# Fitting a helical minibinder to shikimate kinase

A methionine sits in a glycine-rich loop of this Bacteroidota shikimate kinase, between a largely acidic surface and a stretch rich in leucine and phenylalanine. A 76-residue, three-helix minibinder was modelled across all three features. Nothing here was measured at the bench; the structures and binding effects are all computed predictions.

Target sequence: MTASETHSKVPDVAAGRIFLIGFMGTGKSHWGKIWAARHHYEFIDLDDAVEQDEQRSVTEIFESRGEDYFRQKEAIMLRSLLKHEHVIVACGGGTACFFDNIIWMKNNGTVICLDAPPATILHNILTQENKRPLVKNLNEAELLFFIEQKLAERQPFYTQAHRTLQAQSLDALSLDTFIS

Starting binder: MRRRSRRRRNRRQRRMFRRLFRRFLRNMAKADKKDGDHREYRFLKRLLKRVDHHDDDRFMDRAVRIFWDYLARYLK

The two are predicted to dock like this:
Amino acid sequence: MTASETHSKVPDVAAGRIFLIGFMGTGKSHWGKIWAARHHYEFIDLDDAVEQDEQRSVTEIFESRGEDYFRQKEAIMLRSLLKHEHVIVACGGGTACFFDNIIWMKNNGTVICLDAPPATILHNILTQENKRPLVKNLNEAELLFFIEQKLAERQPFYTQAHRTLQAQSLDALSLDTFIS
Amino acid sequence: MRRRSRRRRNRRQRRMFRRLFRRFLRNMAKADKKDGDHREYRFLKRLLKRVDHHDDDRFMDRAVRIFWDYLARYLK
């Protein structure tokens, strides 16, 4: 009798960690916050978590300690998230590409890549309303070229996700089939 | 790809990146500075000067990575 009741409660507790990966401009933090609110999950931006722990911005970390140091701290911070049982984590665009981070994420949660064509990413960068002054008058062909190059470099890691969602089709309901 | 062709392609890509990076920094300098943290602007400006001074693919690759990570932070 009691063993049955205990057994029937266990499967719901095991659900838990969603790691969002993908290139910049695909909406990881925007949608991650919306989905976390909908599903009563915590939301963590991995770069913000590193900055809080270091008490320095990513730029300051790069300046004082270098990129290799940041990537080590990023990997450590990622693994510390094991203590969270119901969390949506927005990873940086490069997180999945370093060390064995993608393997670790797949063993400890559900990895979802938010994907978009390079032209869509370019459009999203250039139309970001609160940041438009920073990208104003950038040469679009040059920016597209570097988006294509960087995306191609990272694609072998992004394709290792458990699921890929197209950024242009996202809505508040997109994770309903993966949660609960 | 032949070594000579790779070097020419790399030089052209470096010039393209420098133009893009320089424009981005100009935009940062013009942005509203009420909330701004001038340390980041100064760091990126120093990085660009070092990029202009060095013709080293390793250093350029590092600069490209730093620029993309910084841009991603601003646009999230």

Initially, binder helix 1 lay along target L134 to F146, helix 2 met target T59 to E63, and helix 3 ran past target M24 toward D45 and D48. Each variant was built on the parent, meaning the best design up to that point.

## Variant 1

F17->K/E40->M/R46->Q gave a large predicted loss. Binder F17 had packed against target F146, whereas the lysine lay against F145 and hydrogen-bonded to Q149. The methionine exchanged a hydrogen bond to target S57 for contact with L134, and the glutamine lost the salt bridge to target E63. The whole pose shifted, so no single mutation could be blamed. The starting design remained the parent.

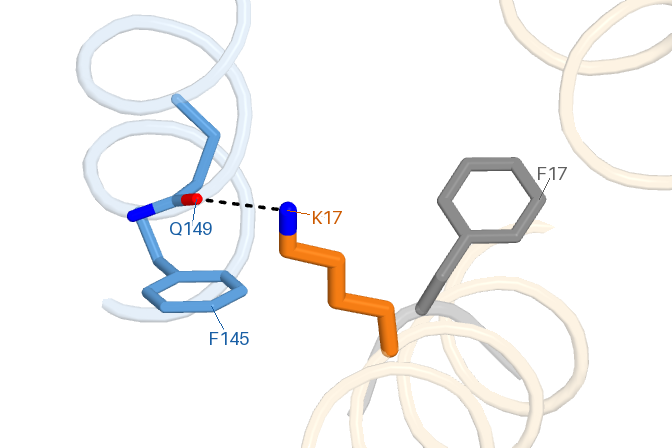
F17->K near target F145 and Q149, with the old binder laid onto the new pose, the old side chain gray, the new one orange and target residues blue. Only one of the repeated predictions is pictured each time, with dashes for its possible hydrogen bonds; the text counts only contacts that most of the models share.

## Variant 2

M16->N/R62->V/A72->Y came out behind in the prediction. Binder M16 had touched target E142, F145 and F146, but asparagine kept only E142, plausibly giving up useful hydrophobic cover. The tyrosine retained target M24 and added G92, while binder position 62 stayed peripheral.

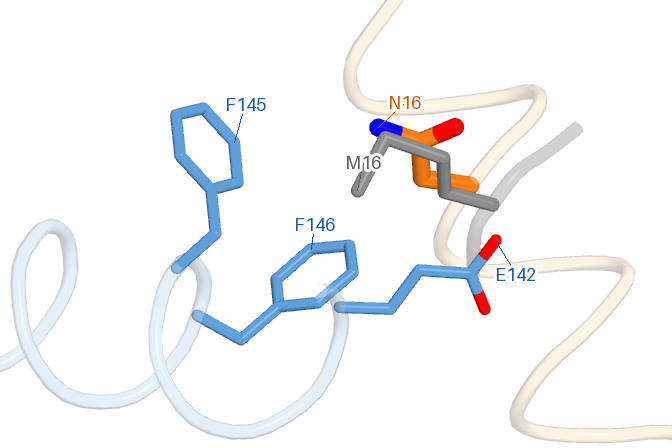
M16->N beside target E142, F145 and F146.

## Variant 3

N27->Y/L71->D/K76->R was predicted to be strongly deleterious, and the binder could not be placed reliably. In the parent, binder N27 hydrogen-bonded to the target backbone at P133, L134 and K136, and binder L71 rested on target M24. Losing those bonds or putting a carboxylate against methionine could each be costly, though there were no dependable new contacts to check.

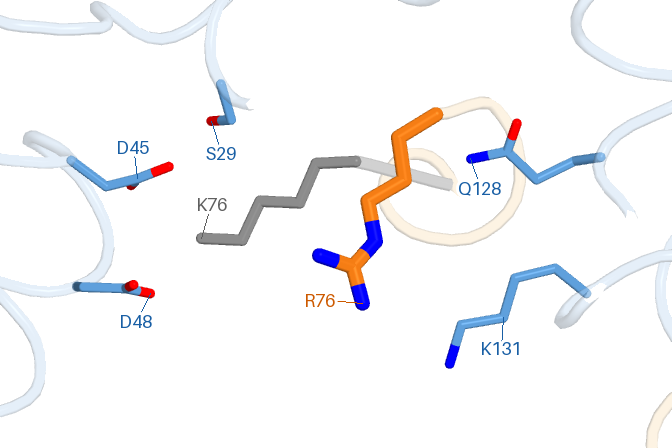
K76->R, with the variant laid onto the parent's pose, near target S29, D45 and D48.

## Variant 4

F24->L/A31->L/L75->M produced a predicted gain and became the parent. Binder L24 kept the contact with target L134, and binder L31 reached target P133, where alanine had only grazed L134. Binder M75 preserved the contacts with target M24, I125, Q128 and V135 and added K131. Fuller packing around this target loop probably helped, although the three contributions could not be separated.

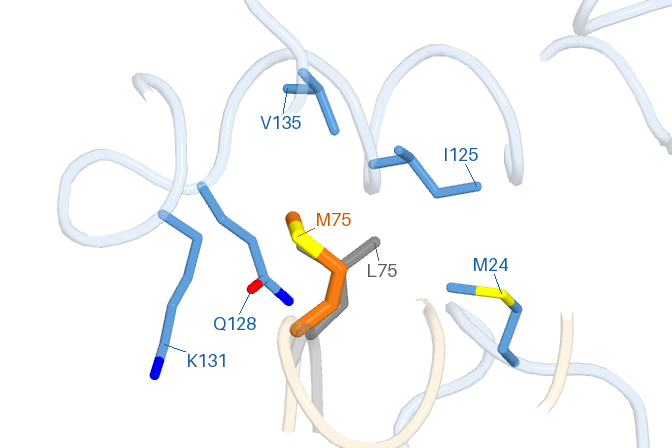
L75->M among target M24, I125, Q128, K131 and V135.

## Variant 5

With Q13->E/L20->F, predicted binding was weaker. The glutamate lay against target F145 just as glutamine had. The phenylalanine kept target L138 and L143 and added F146, but binder R23 slipped off target L138. The ring may have been too bulky for a space that leucine already filled.

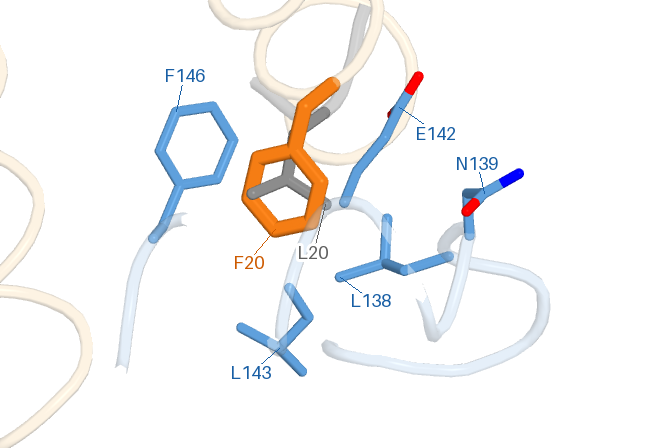
L20->F facing target L138, L143 and F146.

## Variant 6

D61->M/W68->L/Y74->Q fell far behind in the prediction. Binder W68 had spanned target F23, M24, L143, F146, I147 and K150; here leucine retained only K150. The glutamine stayed against target K131 and L134 but lost a backbone hydrogen bond to K131, and the methionine merely brushed target E153. Removing two aromatic side chains together probably left helix 3 underpacked.

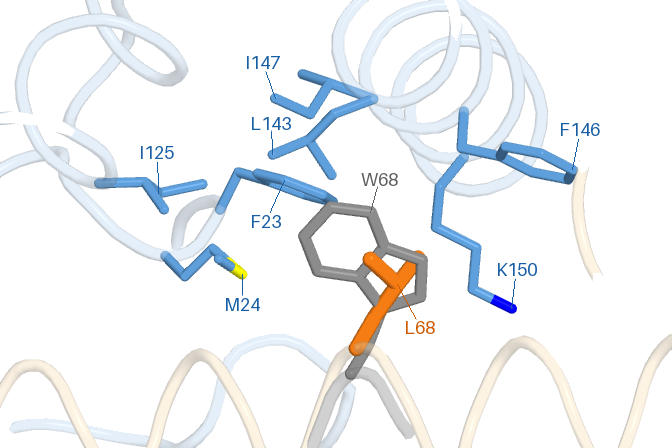
W68->L with target F23, M24, L143, F146, I147 and K150.

## Variant 7

L24->V/R65->F/K76->R was predicted to be harmful. Binder position 65 traded its salt bridge to target E67 for packing against E67, R71 and R154. Binder R76 still paired with target D45 but lost the backbone hydrogen bond to K131, while the valine added target L138. The extra packing apparently did not repay the polar interactions given up.

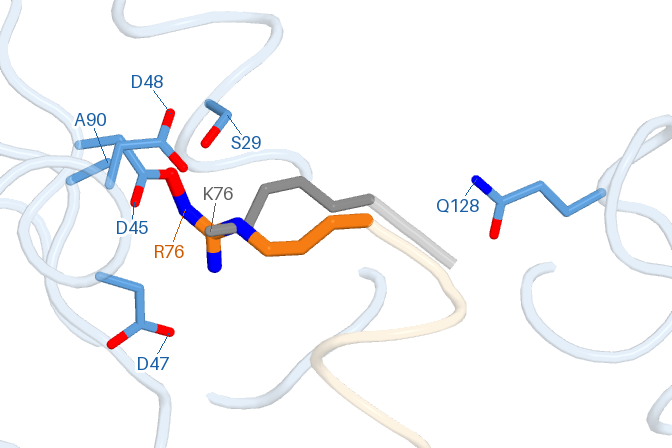
K76->R near target S29, D45, D47 and D48.

## Variant 8

E40->D/F43->A led to a predicted loss. Binder F43 had covered target T59, F62 and E63, and alanine could not reach F62. The aspartate hydrogen-bonded to target S57 but sat close to the like-charged E60. Lost aromatic packing, repulsion or both could account for the result.

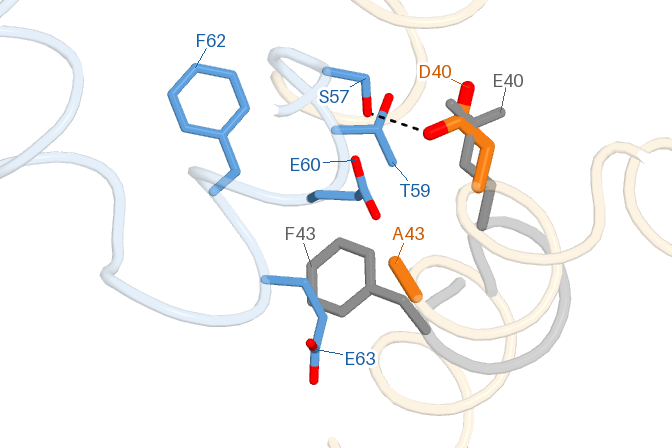
F43->A and E40->D opposite target S57, T59, E60, F62 and E63.

## Variant 9

L20->F/R58->D weakened predicted binding. The phenylalanine again added target F146 to L138 and L143, while binder position 58 made no persistent contact in either form. That strengthened the suspicion that the ring fitted less well than leucine, although an indirect effect of the charge reversal remained possible.

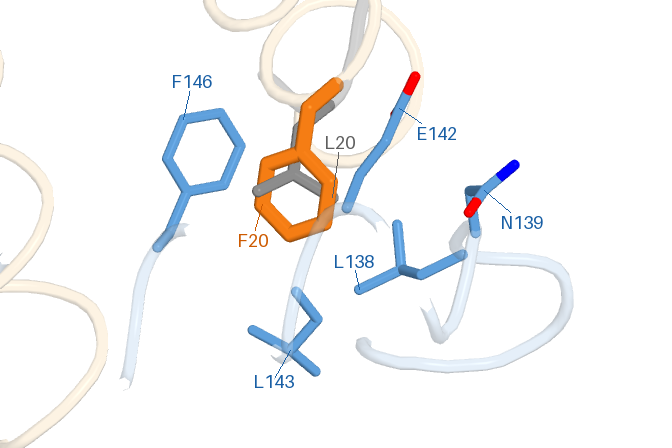
L20->F beside target L138, E142, L143 and F146.

## Variant 10

For L20->Y/V64->E/M75->W, the predicted loss was large. Each new side chain touched more of the target: tyrosine added E142 and F146, glutamate settled against K150, and tryptophan added L134 and a hydrogen bond to the I125 backbone. Meanwhile binder W68 lost target L143. Crowding was one possible reading, but the contacts alone did not explain so large a drop.

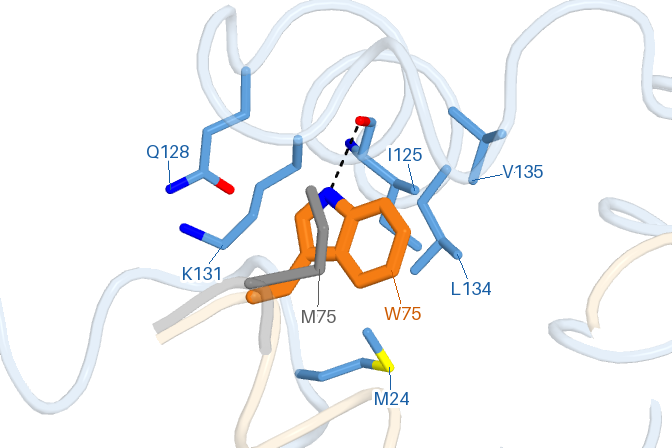
M75->W among target M24, I125, Q128, K131, L134 and V135.

## Variant 11

L20->F/D61->M was predicted to be very harmful. The phenylalanine gained target F146 as before, and binder position 61 stayed off the interface. Elsewhere, binder R73 lost its salt bridges to target D45 and D48 and its contact with D47. That may have deepened the loss, though neither mutation's own contacts showed why it happened.

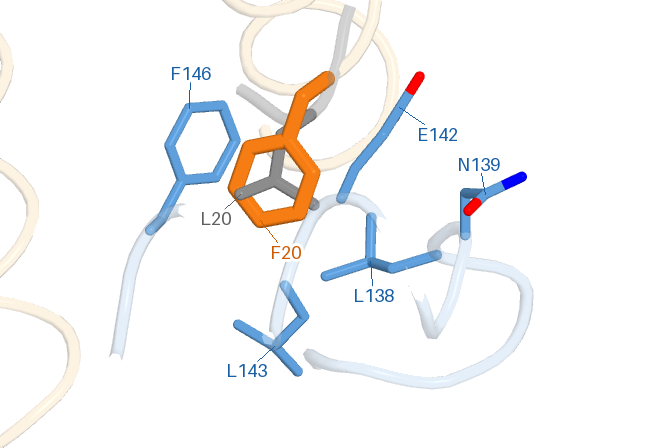
L20->F with target L138, N139, L143 and F146.

## Variant 12

L24->I/L71->Q/A72->S made predicted binding much weaker, and no trustworthy bound arrangement emerged. In the parent, binder L71 and A72 both rested on target M24, while binder L24 touched target L134. As in variant 3, a polar residue at binder position 71 accompanied loss of the pose, suggesting that the target methionine prefers nonpolar cover.

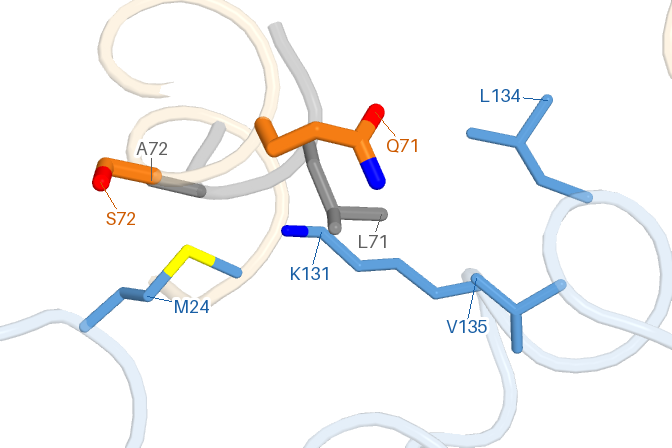
L71->Q and A72->S near target M24, K131, L134 and V135.

## Variant 13

N27->A/Y70->F/Y74->E came out far behind in the prediction. Alanine still touched target L134 but could not make the asparagine's hydrogen bonds to the target backbone at L134 and K136. Binder E74 formed a salt bridge with target K131 in place of the tyrosine's packing and backbone bond there, and binder position 70 remained marginal. An ion pair seemed a poor substitute for that hold on the loop.

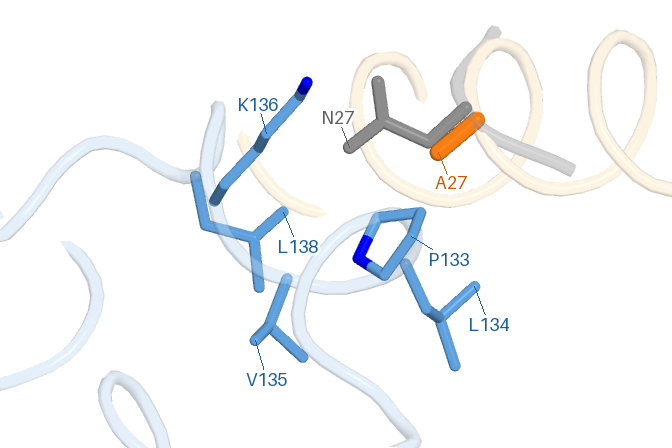
N27->A alongside target P133, L134, V135 and K136.

## Variant 14

L20->H/F43->K/R73->N brought a large predicted loss and left the binder's placement uncertain. Three separate attachments had changed at once: binder L20 on target L138 and L143, binder F43 on target F62 and its neighbours, and the salt bridges from binder R73 to target D45, D48 and E51. Any of them might have mattered.

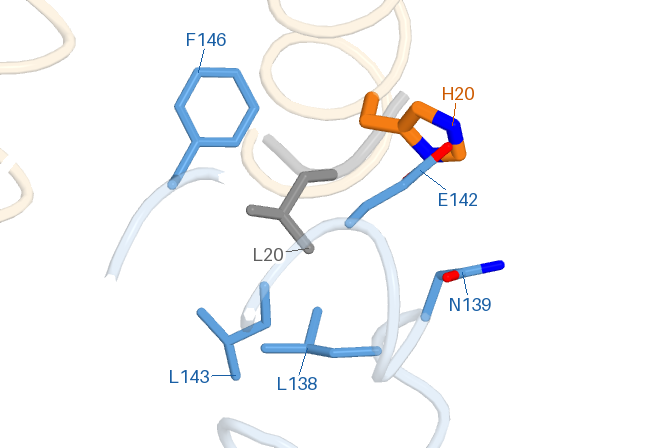
L20->H, with the variant superimposed on the parent's pose, near target L138, L143 and F146.

## Variant 15

Q13->E/W68->L/D69->F was predicted to be beneficial, and all three mutations were carried forward. Binder D69 had paired with target R71 but lay close to the acidic E67; phenylalanine instead packed against target D47, V58, F62 and F70. Binder L68 gave up target L143 and I147, yet held F23, M24, F146 and K150 and added R154. Binder position 13 stayed on target F145.

Both Q13->E and W68->L had appeared in losing variants, so filling the mostly hydrophobic patch with F69 was the likeliest source of the gain, though it was not tested alone.

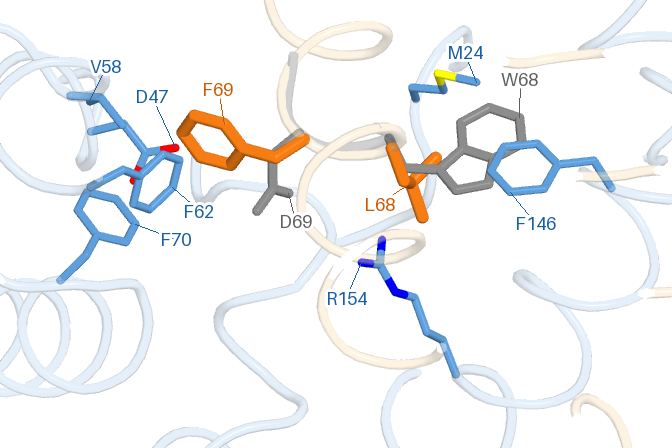
W68->L and D69->F with target M24, D47, V58, F62, F70, F146 and R154.

## Variant 16

R7->I/R65->Y/L68->E was predicted to be about neutral, and the parent was kept. Binder E68 still lay against target F23, M24 and F146 while forming salt bridges to K150 and R154, which may explain why a charge was tolerated. The tyrosine replaced a salt bridge to target E67 with packing on F62, E67, R71 and F98, and the isoleucine reached target E153. Gains and losses may also have cancelled.

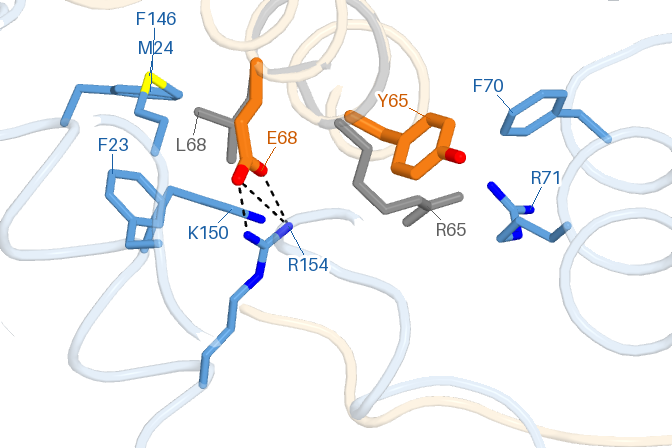
L68->E and R65->Y near target F23, M24, R71, F146, K150 and R154.

## Variant 17

L47->I/A72->G came out ahead in the prediction and became the parent. Binder position 47 had no lasting target contact before or after, and glycine only skimmed target M24, where alanine had packed. Elsewhere, binder F17 gained target K150 and binder I66 gained target E67. The local contacts did not explain the improvement; the helices may have settled a little differently.

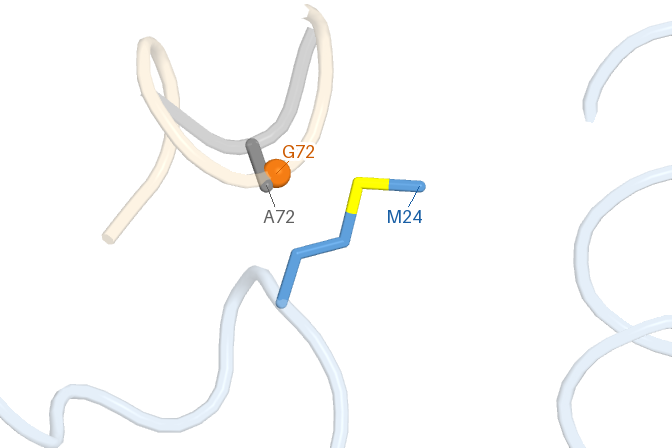
A72->G next to target M24.

## Variant 18

F17->Q/L20->F/F43->A resulted in weaker predicted binding. The glutamine kept target F146 but lost F145 and K150, the new phenylalanine exchanged target L143 for E142, and the alanine again lost target F62. Binder N27 also let go of target L134. The loss was consistent with poorer hydrophobic packing on both flanks of the site.

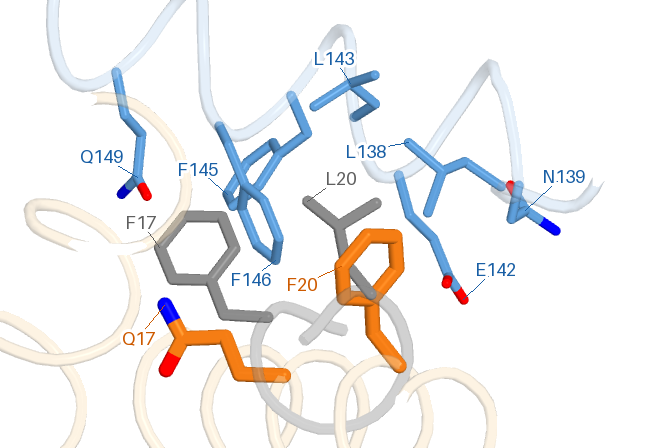
L20->F and F17->Q facing target L138, E142, L143, F145 and F146.

## The resulting design

Variant 17 was the best overall, far ahead of the start in the prediction and with a confidently modelled interface. It carried Q13->E/F24->L/A31->L/L47->I/W68->L/D69->F/A72->G/L75->M.

Final binder: MRRRSRRRRNRRERRMFRRLFRRLLRNMAKLDKKDGDHREYRFLKRILKRVDHHDDDRFMDRAVRIFLFYLGRYMK

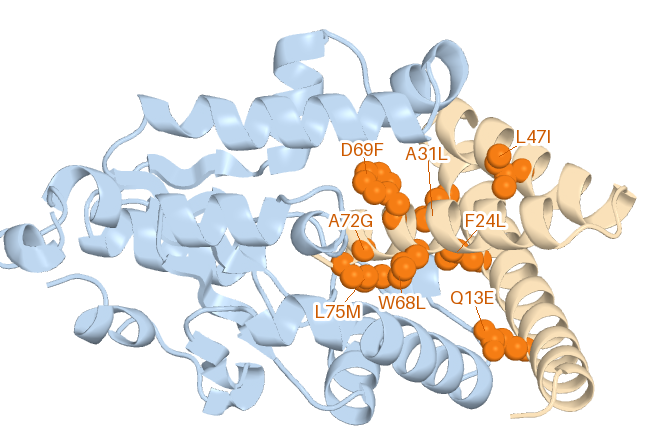
The whole final complex, with the target pale blue, the binder pale orange and side chains that differ from the start as orange spheres.

## What this target wants from a binder

Because mutations always came in groups, preferences at single positions are inferences. At the centre, the predictions favored nonpolar cover for target M24 from binder L71 and M75, with glycine at binder position 72. They also favored an aromatic ring at binder position 69, against target V58, F62 and F70. With that ring present, binder position 68 accepted leucine, or even glutamate within reach of target K150 and R154.

On the hydrophobic flank, the favored designs placed binder M16, F17 and L20 over the target surface formed by L138, L143, F145 and F146. Binder L24 and L31 covered target P133 and L134, while binder N27 hydrogen-bonded to that loop's backbone and binder Y74 leaned on target L134. On the acidic flank, they kept binder F43 on target F62, paired binder R39, R46, R62 and R65 with target E60, E63 and E67, and set binder R73 and K76 against target D45, D48 and E51.

The predictions disfavored variants with rings at binder position 20, polar replacements at 17, 71 or 74, or the loss of binder N27 or F43. Bulkier side chains often touched more of the target and still came out behind, so the models appeared to reward matched size and chemistry more than added contact.